# Reshaping a minibinder's interface with CheD

A phenylalanine in a surface loop, with a methionine and an isoleucine close by, is the landmark of this site on the target, the probable bacterial chemoreceptor glutamine deamidase CheD.

Target sequence: MGATRTQGQELRTLALGSCVALIMMDPKARCIAMVHVVLPESSIDPARSQKKPGHFADTAVPALLGEMKKLGSDNVGKGMIIKLVGGANVMDPNNTFNIGKRNALAIKKALWKFGMGPRAEDIGGRISRSVSVDVDTGKVKITSPGRDGWEL

Starting minibinder, 94 residues: QKRYRITVIPGPGEREHLFSEEDAEEIEEHVFLILVYFLKKLGLSSSQVRRIVSFARRVARRNRAYANEILLLKGGRIRVRLNDGTIIIVTVLN

Backbone model:
């Protein structure tokens, strides 16, 4: 889980198979945050959710909002931009548990509790994604093995 | 209580360095967290899950390698691969 308002910095995460990158951007406060959500519900490992709240969709949303607030973001009706990337099915080829879809839905449910939702998303499929977010431009760049990069 | 079996298939020993050390450690943490999820969803107890994850960590440490892939296979099998080619298969039994 990372957050910055420092010019010239970017946030990145790699290998987003079934995991979902939750990205928050406040263009007014000029800060960004990103967290790599691994599992949909903290109940699977409560002890880890206390140490690493960003790893679970239900605890990641309030934790990331807290990081934005530390950087001076006011999230009450102030145009927080939210984007989701990942949620593919590369680790569960028989789709037994559908972690990717469950992660994406759990994040949206947690955002809804705060009156928020994603402006854009690049979710699903059977590809591995890596993502970077530029603090200066707010550009979200996505790469995947064997493909040209693209923007969200 | 369900039973389980662990099978370790040694790799050729040469490590692939696809990521920086910091990124490799983060990816491994995610792999082990997903392993916890799969094992619990397949019905293993918390103590069994801790023993399995601890064993897998010891294999990776002993080999000076990182887990970087996990697959859920048919028949209650989970395959974890290390960057030295070593494969750890956990089979959950009835």
């Amino acid at each position: 889980m990372g957050a910055t308002r420092t010019q010239g910095q970017e946030l990145r995460t790699l290998a987003l198979g079934s995991c979902v990158a939750l990205i928050m951007m406040d263009p007014k406060a000029r800060c960004i945050a990103m967290v790599h959500v691994v599992l949909p519900e903290s109940s699977i490992d409560p002890a880890r959710s206390q140490k690493k709240p960003g790893h679970f969709a239900d605890t990641a949303v309030p934790a990331l909002l807290g990081e934005m607030k530390k950087l001076g973001s006011d999230n009450v009706g102030k145009g927080m931009i939210i984007k989701l990337v990942g949620g593919a099915n590369v680790m569960d080829p028989n789709n037994t548990f559908n972690i990717g879809k469950r992660n994406a839905l759990a994040i949206k449910k947690a955002l809804w509790k705060f009156g928020m939702g994603p402006r854009a998303e690049d979710i699903g499929g059977r590809i591995s994604r890596s993502v970077s977010v530029d603090v200066d431009t707010g550009k979200v760049k996505i790469t995947s093995p064997g493909r040209d990069g693209w923007e969200l | 209580q369900k039973r389980y079996r662990i099978t370790v298939i040694p790799g050729p020993g040469e490590r692939e360095h696809l990521f920086s050390e910091e990124d490799a450690e983060e990816i491994e943490e995610h792999v082990f967290l997903i392993l916890v999820y799969f094992l619990k969803k397949l019905g293993l107890s918390s103590s069994q899950v801790r023993r399995i994850v601890s064993f897998a960590r010891r294999v990776a440490r002993r080999n000076r390698a990182y887990a970087n892939e996990i697959l859920l296979l048919k028949g209650g099998r989970i395959r974890v691969r290390l960057n030295d080619g070593t494969i750890i298969i956990v089979t959950v039994l009835n």

The binder's first helix runs across the site, from target L14 and A15 to that phenylalanine, F97, while its second strand lies along the target loop around M91. All structures and binding effects here are computed by a model rather than measured. Each step makes one or more substitutions in the baseline, the best design so far, and is compared with it.

## K41→L

What happens when leucine replaces K41 in the binder's first helix?

The substitution is predicted to impair binding and is dropped. The lysine rests against target F97, close to the like charge of target R102. Leucine keeps the F97 contact and removes that charge, but binder Y37 loses touch with F97 and meets target P40. Disturbing the tyrosine may cost more than relieving the repulsion gains.

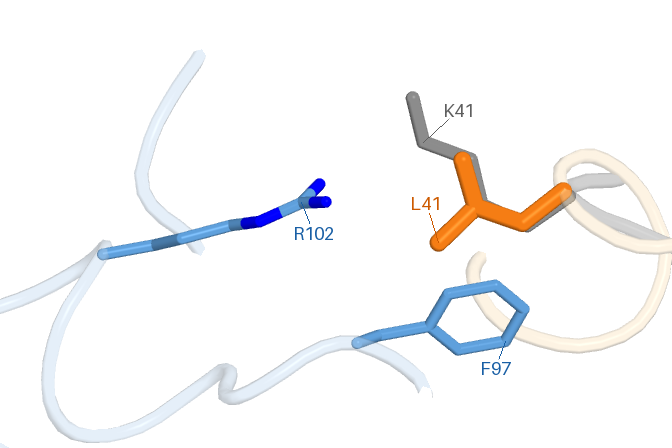
Binder K41→L beside target F97 and R102, with the old side chain gray, the new one orange and target residues blue. Dashes in these pictures mark polar contacts in a single prediction; the discussion ignores those that don't recur across predictions.

## Y37→N

How does the binder fare with asparagine in place of Y37, in the same helix?

A large loss is predicted, so the tyrosine stays. Its ring lies among target L39, I44, F97 and I99, whereas the variant cannot be placed reliably on the target. A short, polar amide probably cannot fill this hydrophobic patch.

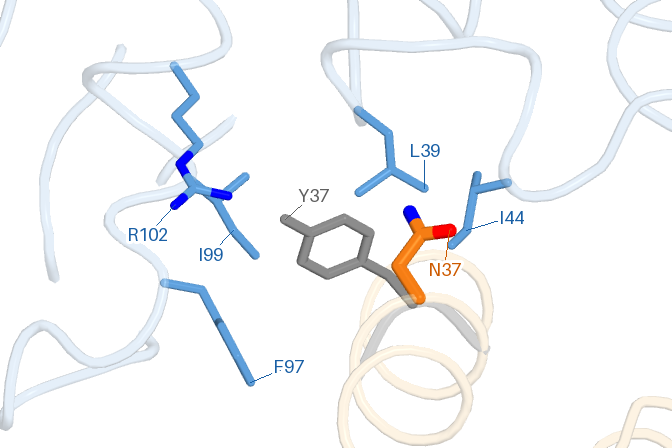
Binder Y37→N, laid onto the earlier design's pose, with target L39, I44, F97, I99 and R102.

## V36→F

What does phenylalanine do at the neighbouring binder position, V36?

It is predicted to improve binding, and F36 enters the baseline. Valine only grazes target D45, while the larger ring settles against both I44 and D45. The added packing appears to outweigh the loss of a hydrogen bond from binder K40 to the backbone of target I44.

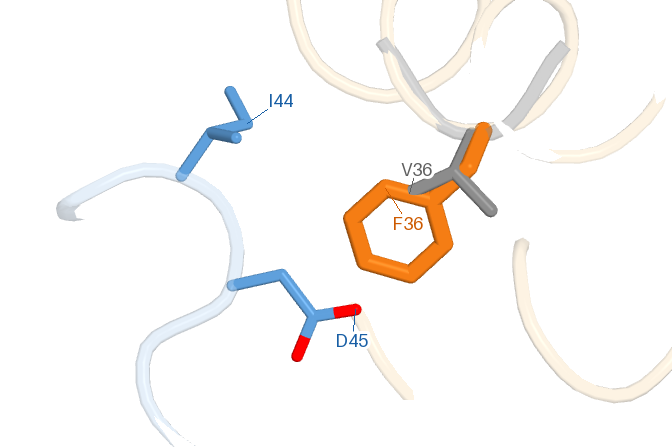
Binder V36→F with target I44 and D45.

## F19→M, I27→H and L72→Y

What comes of combining F19→M in a binder loop, I27→H in the first helix and L72→Y in the second strand?

Together they give a predicted gain, and all three are carried forward. The contacts do not explain it. Binder M19 and H27 only brush target L14 and A15, respectively, where their predecessors packed. Like the leucine, Y72 makes a backbone hydrogen bond with target M91 and touches T96 and F97, but it loses contact with D92. No single substitution can take the credit.

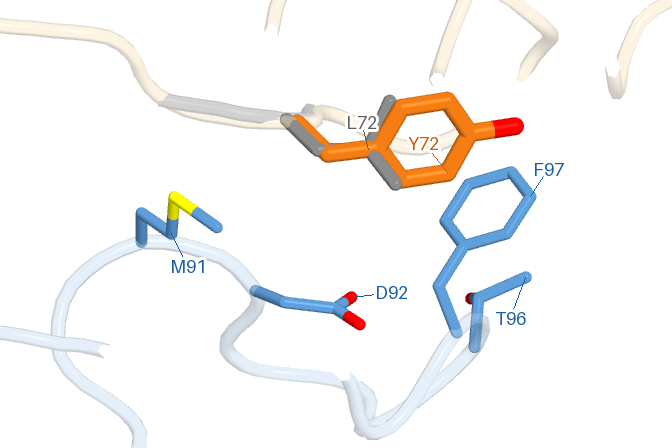
Binder L72→Y with target M91, D92, T96 and F97.

## F38→M

How does methionine compare with F38 in the binder's first helix?

Binding is predicted to improve, and M38 is kept. The ring touches target M91, F97 and I99; methionine retains only M91 and F97. Its flexible, nonpolar chain may fit this loop more comfortably than a rigid ring does.

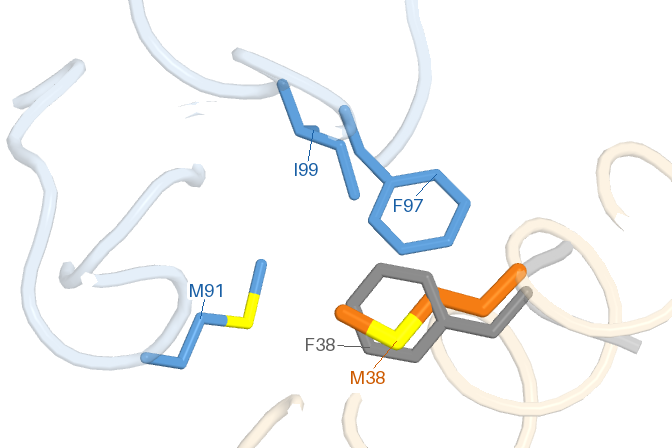
Binder F38→M near target M91, F97 and I99.

## L71→I

What is the effect of exchanging L71, in the binder's second strand, for isoleucine?

Predicted binding hardly moves, and the baseline keeps leucine. Both isomers rest on target M91, but isoleucine no longer reaches P93, which suggests that the proline contact contributes little.

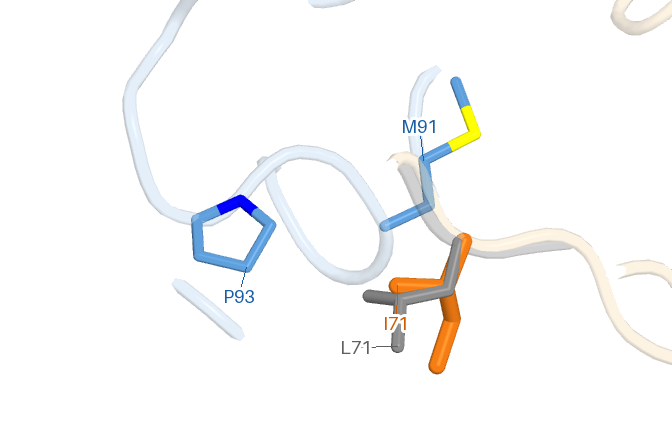
Binder L71→I with target M91 and P93.

## E29→I

What follows when E29 in the binder's first helix becomes isoleucine?

The prediction is essentially unchanged, so E29 remains. Glutamate lies against target H55, while isoleucine only skims R48 and H55. Although E29 forms a salt bridge with target R48 in the starting design, its charge seems dispensable in this baseline.

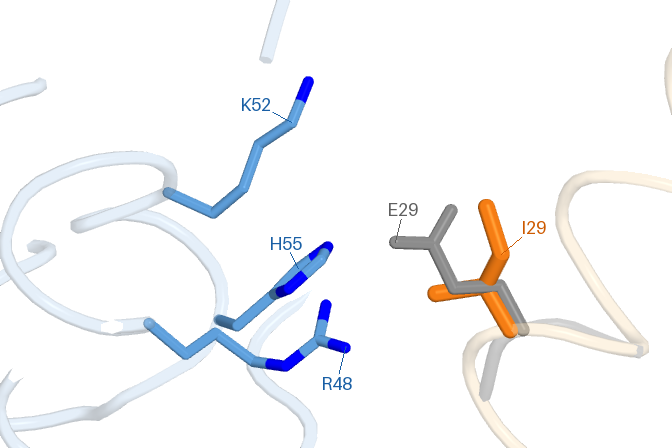
Binder E29→I near target R48, K52 and H55.

## L33→T

One helical turn along, how does threonine serve in place of binder L33?

It is predicted to impair binding and is not adopted. Leucine nestles among target V38, L39, R48, H55 and F56, but threonine reaches only V38 and L39. Elsewhere, binder H30 gains contact with target H55, binder F36 loses target I44, and binder R57 nears the like charge of target R48. The smaller, more polar side chain probably leaves the pocket underfilled.

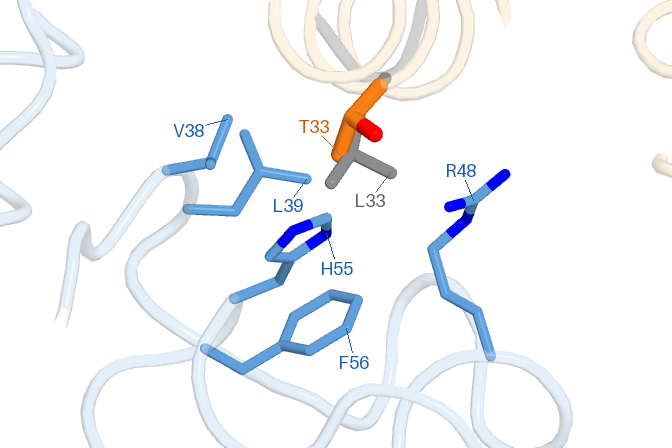
Binder L33→T among target V38, L39, R48, H55 and F56.

## H30→E, F36→R and Y72→V

What results from H30→E and F36→R in the binder's first helix, together with Y72→V in its second strand?

The predicted loss is large, and the baseline stands. E30 keeps the histidine's hydrogen bond to target H36 and its packing against H36 and V38. Binder R36 trades the ring's packing on target I44 and D45 for a salt bridge with D45. V72 keeps the backbone bond and the contact with target F97, but touches D92 instead of T96.

Binder E26 also gains a salt bridge with target K52 and a hydrogen bond to H55. New polar links evidently do not guarantee a predicted gain. Lost aromatic packing may matter more, though these substitutions cannot be separated.

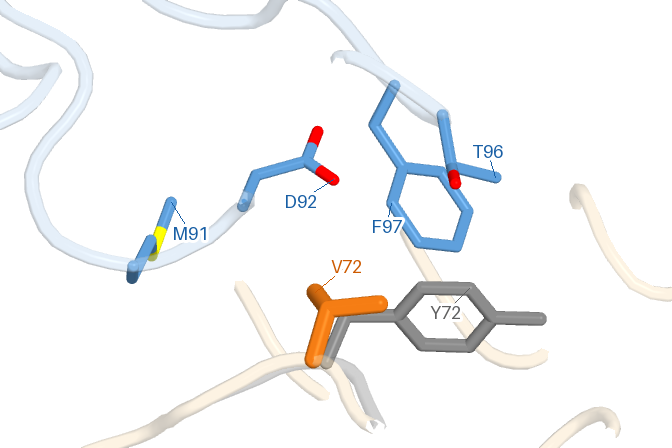
Binder Y72→V with target M91, D92, T96 and F97.

## Y72→H

What if binder Y72 alone changes, this time to histidine?

The two designs come out about level in predicted binding, and Y72 stays. Histidine preserves the backbone bond with target M91 and the contacts with T96 and F97, while adding packing and a hydrogen bond at D92. That bond may do little more than replace interactions with water.

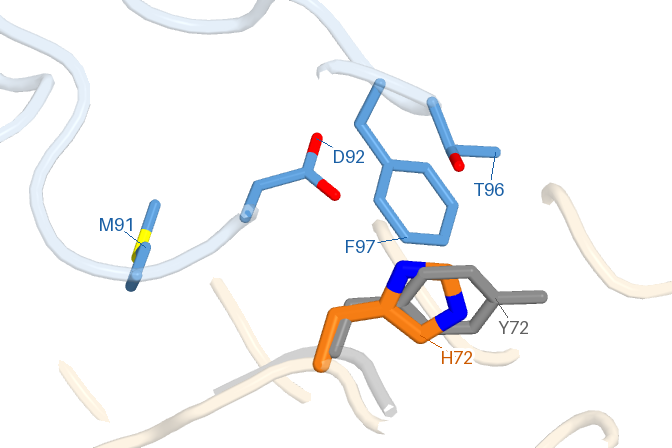
Binder Y72→H beside target M91, D92, T96 and F97.

## H27→Y, E29→K and L33→T

How does the binder respond to H27→Y, E29→K and L33→T, all in its first helix?

This set is predicted to impair binding severely and is discarded. In the baseline, H27 grazes target A15, E29 touches target H55 and L33 fills the pocket beside target F56. The variant has no dependable modelled placement, so its contacts are unknown. L33→T already gives a predicted loss alone; a lysine near target R48 and K52 could add repulsion, but neither its share nor the tyrosine's is isolated.

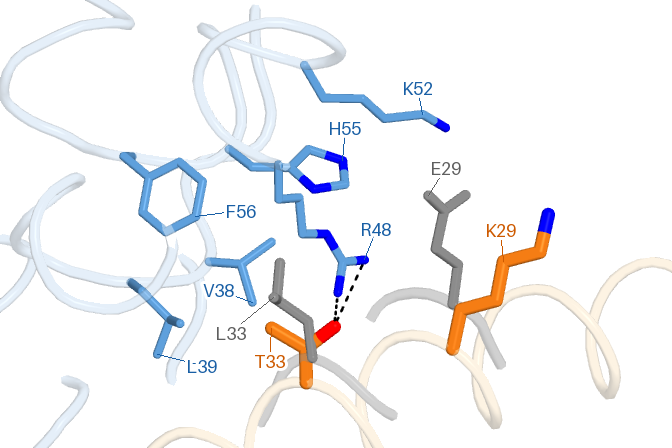
Binder L33→T and E29→K with target V38, L39, R48, K52, H55 and F56.

## F36→M

What does methionine do in place of F36 in the binder's first helix?

It makes no appreciable difference to predicted binding, and F36 is retained. Methionine holds on to target I44 but gives up D45. Binder K40 regains its hydrogen bond to the I44 backbone, while binder L33 loses target L39. A nonpolar side chain long enough to reach I44 seems sufficient, with or without a ring.

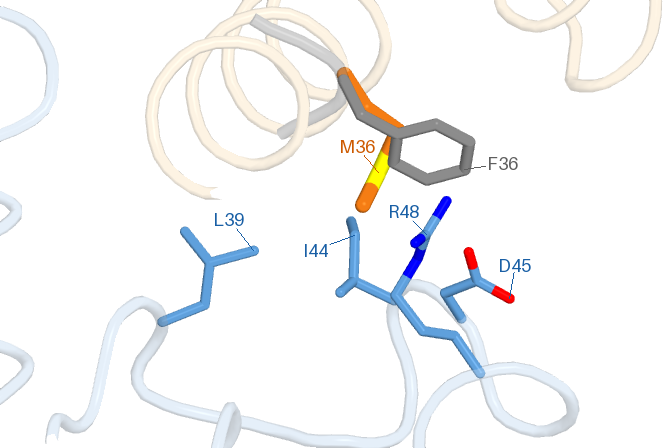
Binder F36→M near target L39, I44, D45 and R48.

## E29→F

Back at binder E29, how does phenylalanine fare?

The result is a predicted loss, leaving glutamate in place. The ring keeps the contact with target H55 and adds one with R48, so contacts alone do not account for the outcome. Since isoleucine is tolerated, the difficulty may be the ring's bulk at this polar edge rather than the missing charge.

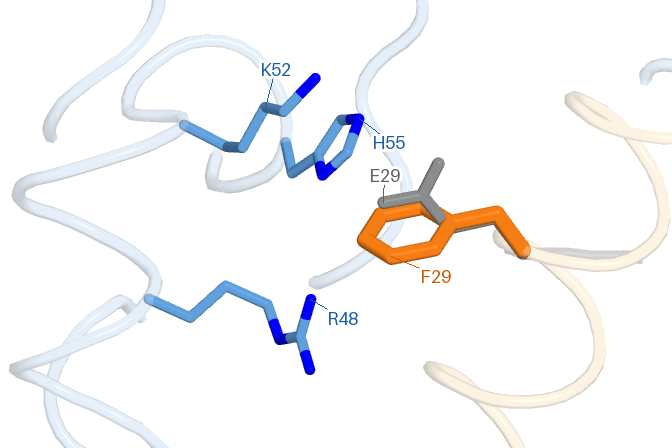
Binder E29→F beside target R48, K52 and H55.

## K41→R, I70→Q and Y72→F

What is the combined effect of K41→R in the binder's first helix and I70→Q and Y72→F in its second strand?

Predicted binding holds about steady, and none is carried forward. R41 still touches target F97 and adds a hydrogen bond to the T96 backbone, but lies near the positive R102. Binder position 70 only brushes target M91 with either side chain. F72 reproduces the tyrosine's contacts, suggesting that the hydroxyl is dispensable, although opposing effects could cancel in this step.

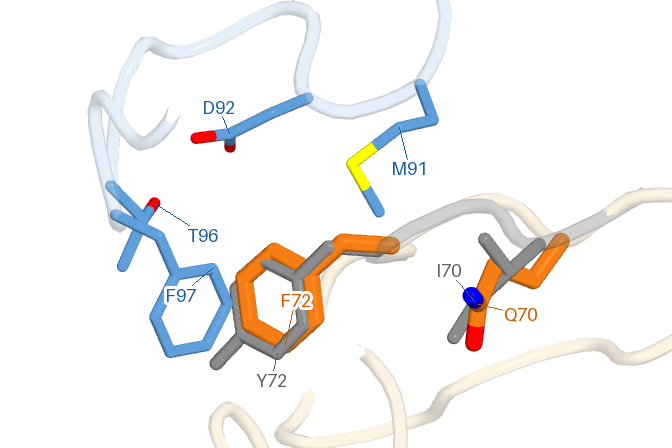
Binder Y72→F and I70→Q with target M91, D92, T96 and F97.

## H30→T, M38→W and Y72→N

Where do H30→T and M38→W in the first helix, plus Y72→N in the second strand, leave the binder?

They bring a large predicted loss and are set aside. T30 loses the hydrogen bond to target H36 and scarcely reaches C19, H36 or V38. Binder W38 adds target D92 and I99 to the methionine's contacts. N72 keeps the backbone bond and forms hydrogen bonds to target D92 and T96, with its packing shifting from T96 to D92. A gap at binder position 30, crowding at 38 or the missing ring at 72 could each contribute.

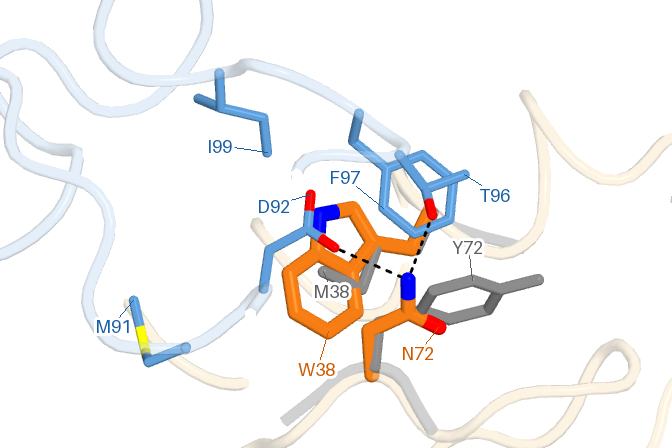
Binder Y72→N and M38→W with target M91, D92, T96, F97 and I99.

## L71→Y

How does tyrosine compare with L71 in the binder's second strand?

The substitution is predicted to be roughly neutral, so L71 stays. Both side chains lie against target M91 and P93, and the larger one finds no new partner. Taken with the isoleucine result, this points to a tolerant position.

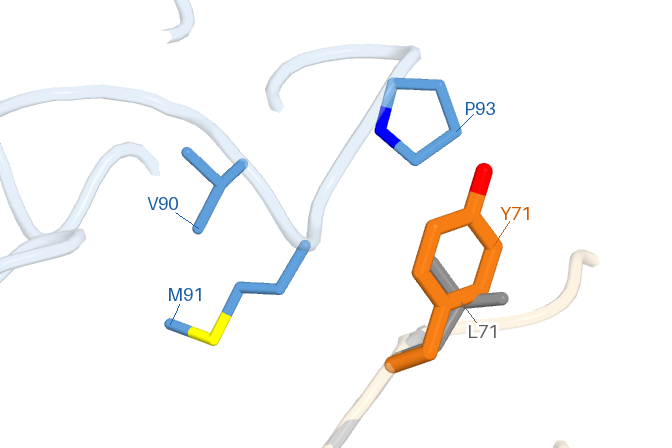
Binder L71→Y near target V90, M91 and P93.

## K41→R

What does K41→R in the binder's first helix do by itself?

No clear change in binding is predicted, and lysine is kept. Arginine maintains the contact with target F97 and hydrogen-bonds to the backbones of T96 and F97. Its charge also sits close to target R102, which may offset those bonds.

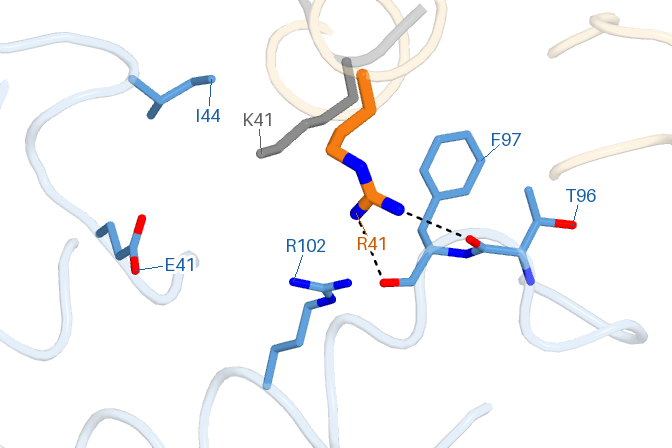
Binder K41→R with target E41, I44, T96, F97 and R102.

## The resulting design

The best design overall carries F19→M, I27→H, V36→F, F38→M and L72→Y. It shows a large predicted gain over the start, and its interface is modelled with confidence.

Final sequence: QKRYRITVIPGPGEREHLMSEEDAEEHEEHVFLILFYMLKKLGLSSSQVRRIVSFARRVARRNRAYANEILYLKGGRIRVRLNDGTIIIVTVLN

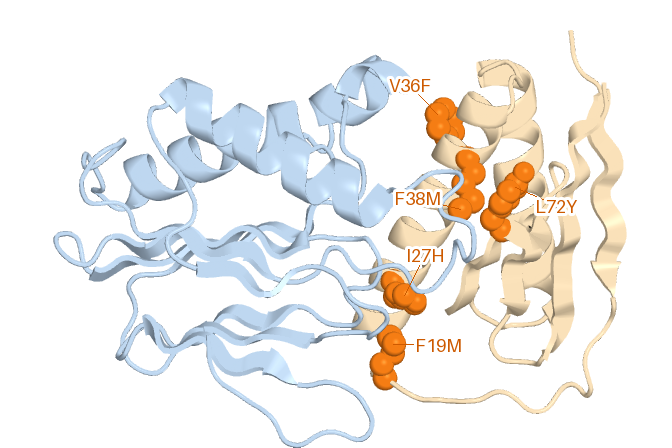
The whole final complex, with the target pale blue, the binder pale orange and side chains that differ from the start as orange spheres.

## What CheD wants from a binder

The predictions favor a helix with a well-fitted hydrophobic face. Its clearest anchors are binder L33, in the pocket around target V38, L39 and F56, and binder Y37, spanning target L39, I44, F97 and I99. Binder position 36 does best with a nonpolar side chain that reaches target I44, either phenylalanine or methionine. At binder position 38, methionine is favored over phenylalanine against target M91 and F97. Binder H30 supplies a hydrogen bond and packing at target H36, though it is never varied alone.

Beside the helix, binder position 72 pairs its backbone with target M91. Tyrosine, histidine and probably phenylalanine serve similarly there, while position 71 accepts leucine, isoleucine or tyrosine. At binder position 41, lysine or arginine is favored over leucine, despite the nearby target R102.

The predictions argue against small polar residues at binder positions 33 and 37, and against phenylalanine at 29. They also give no reason to trade nonpolar packing for extra hydrogen bonds or salt bridges.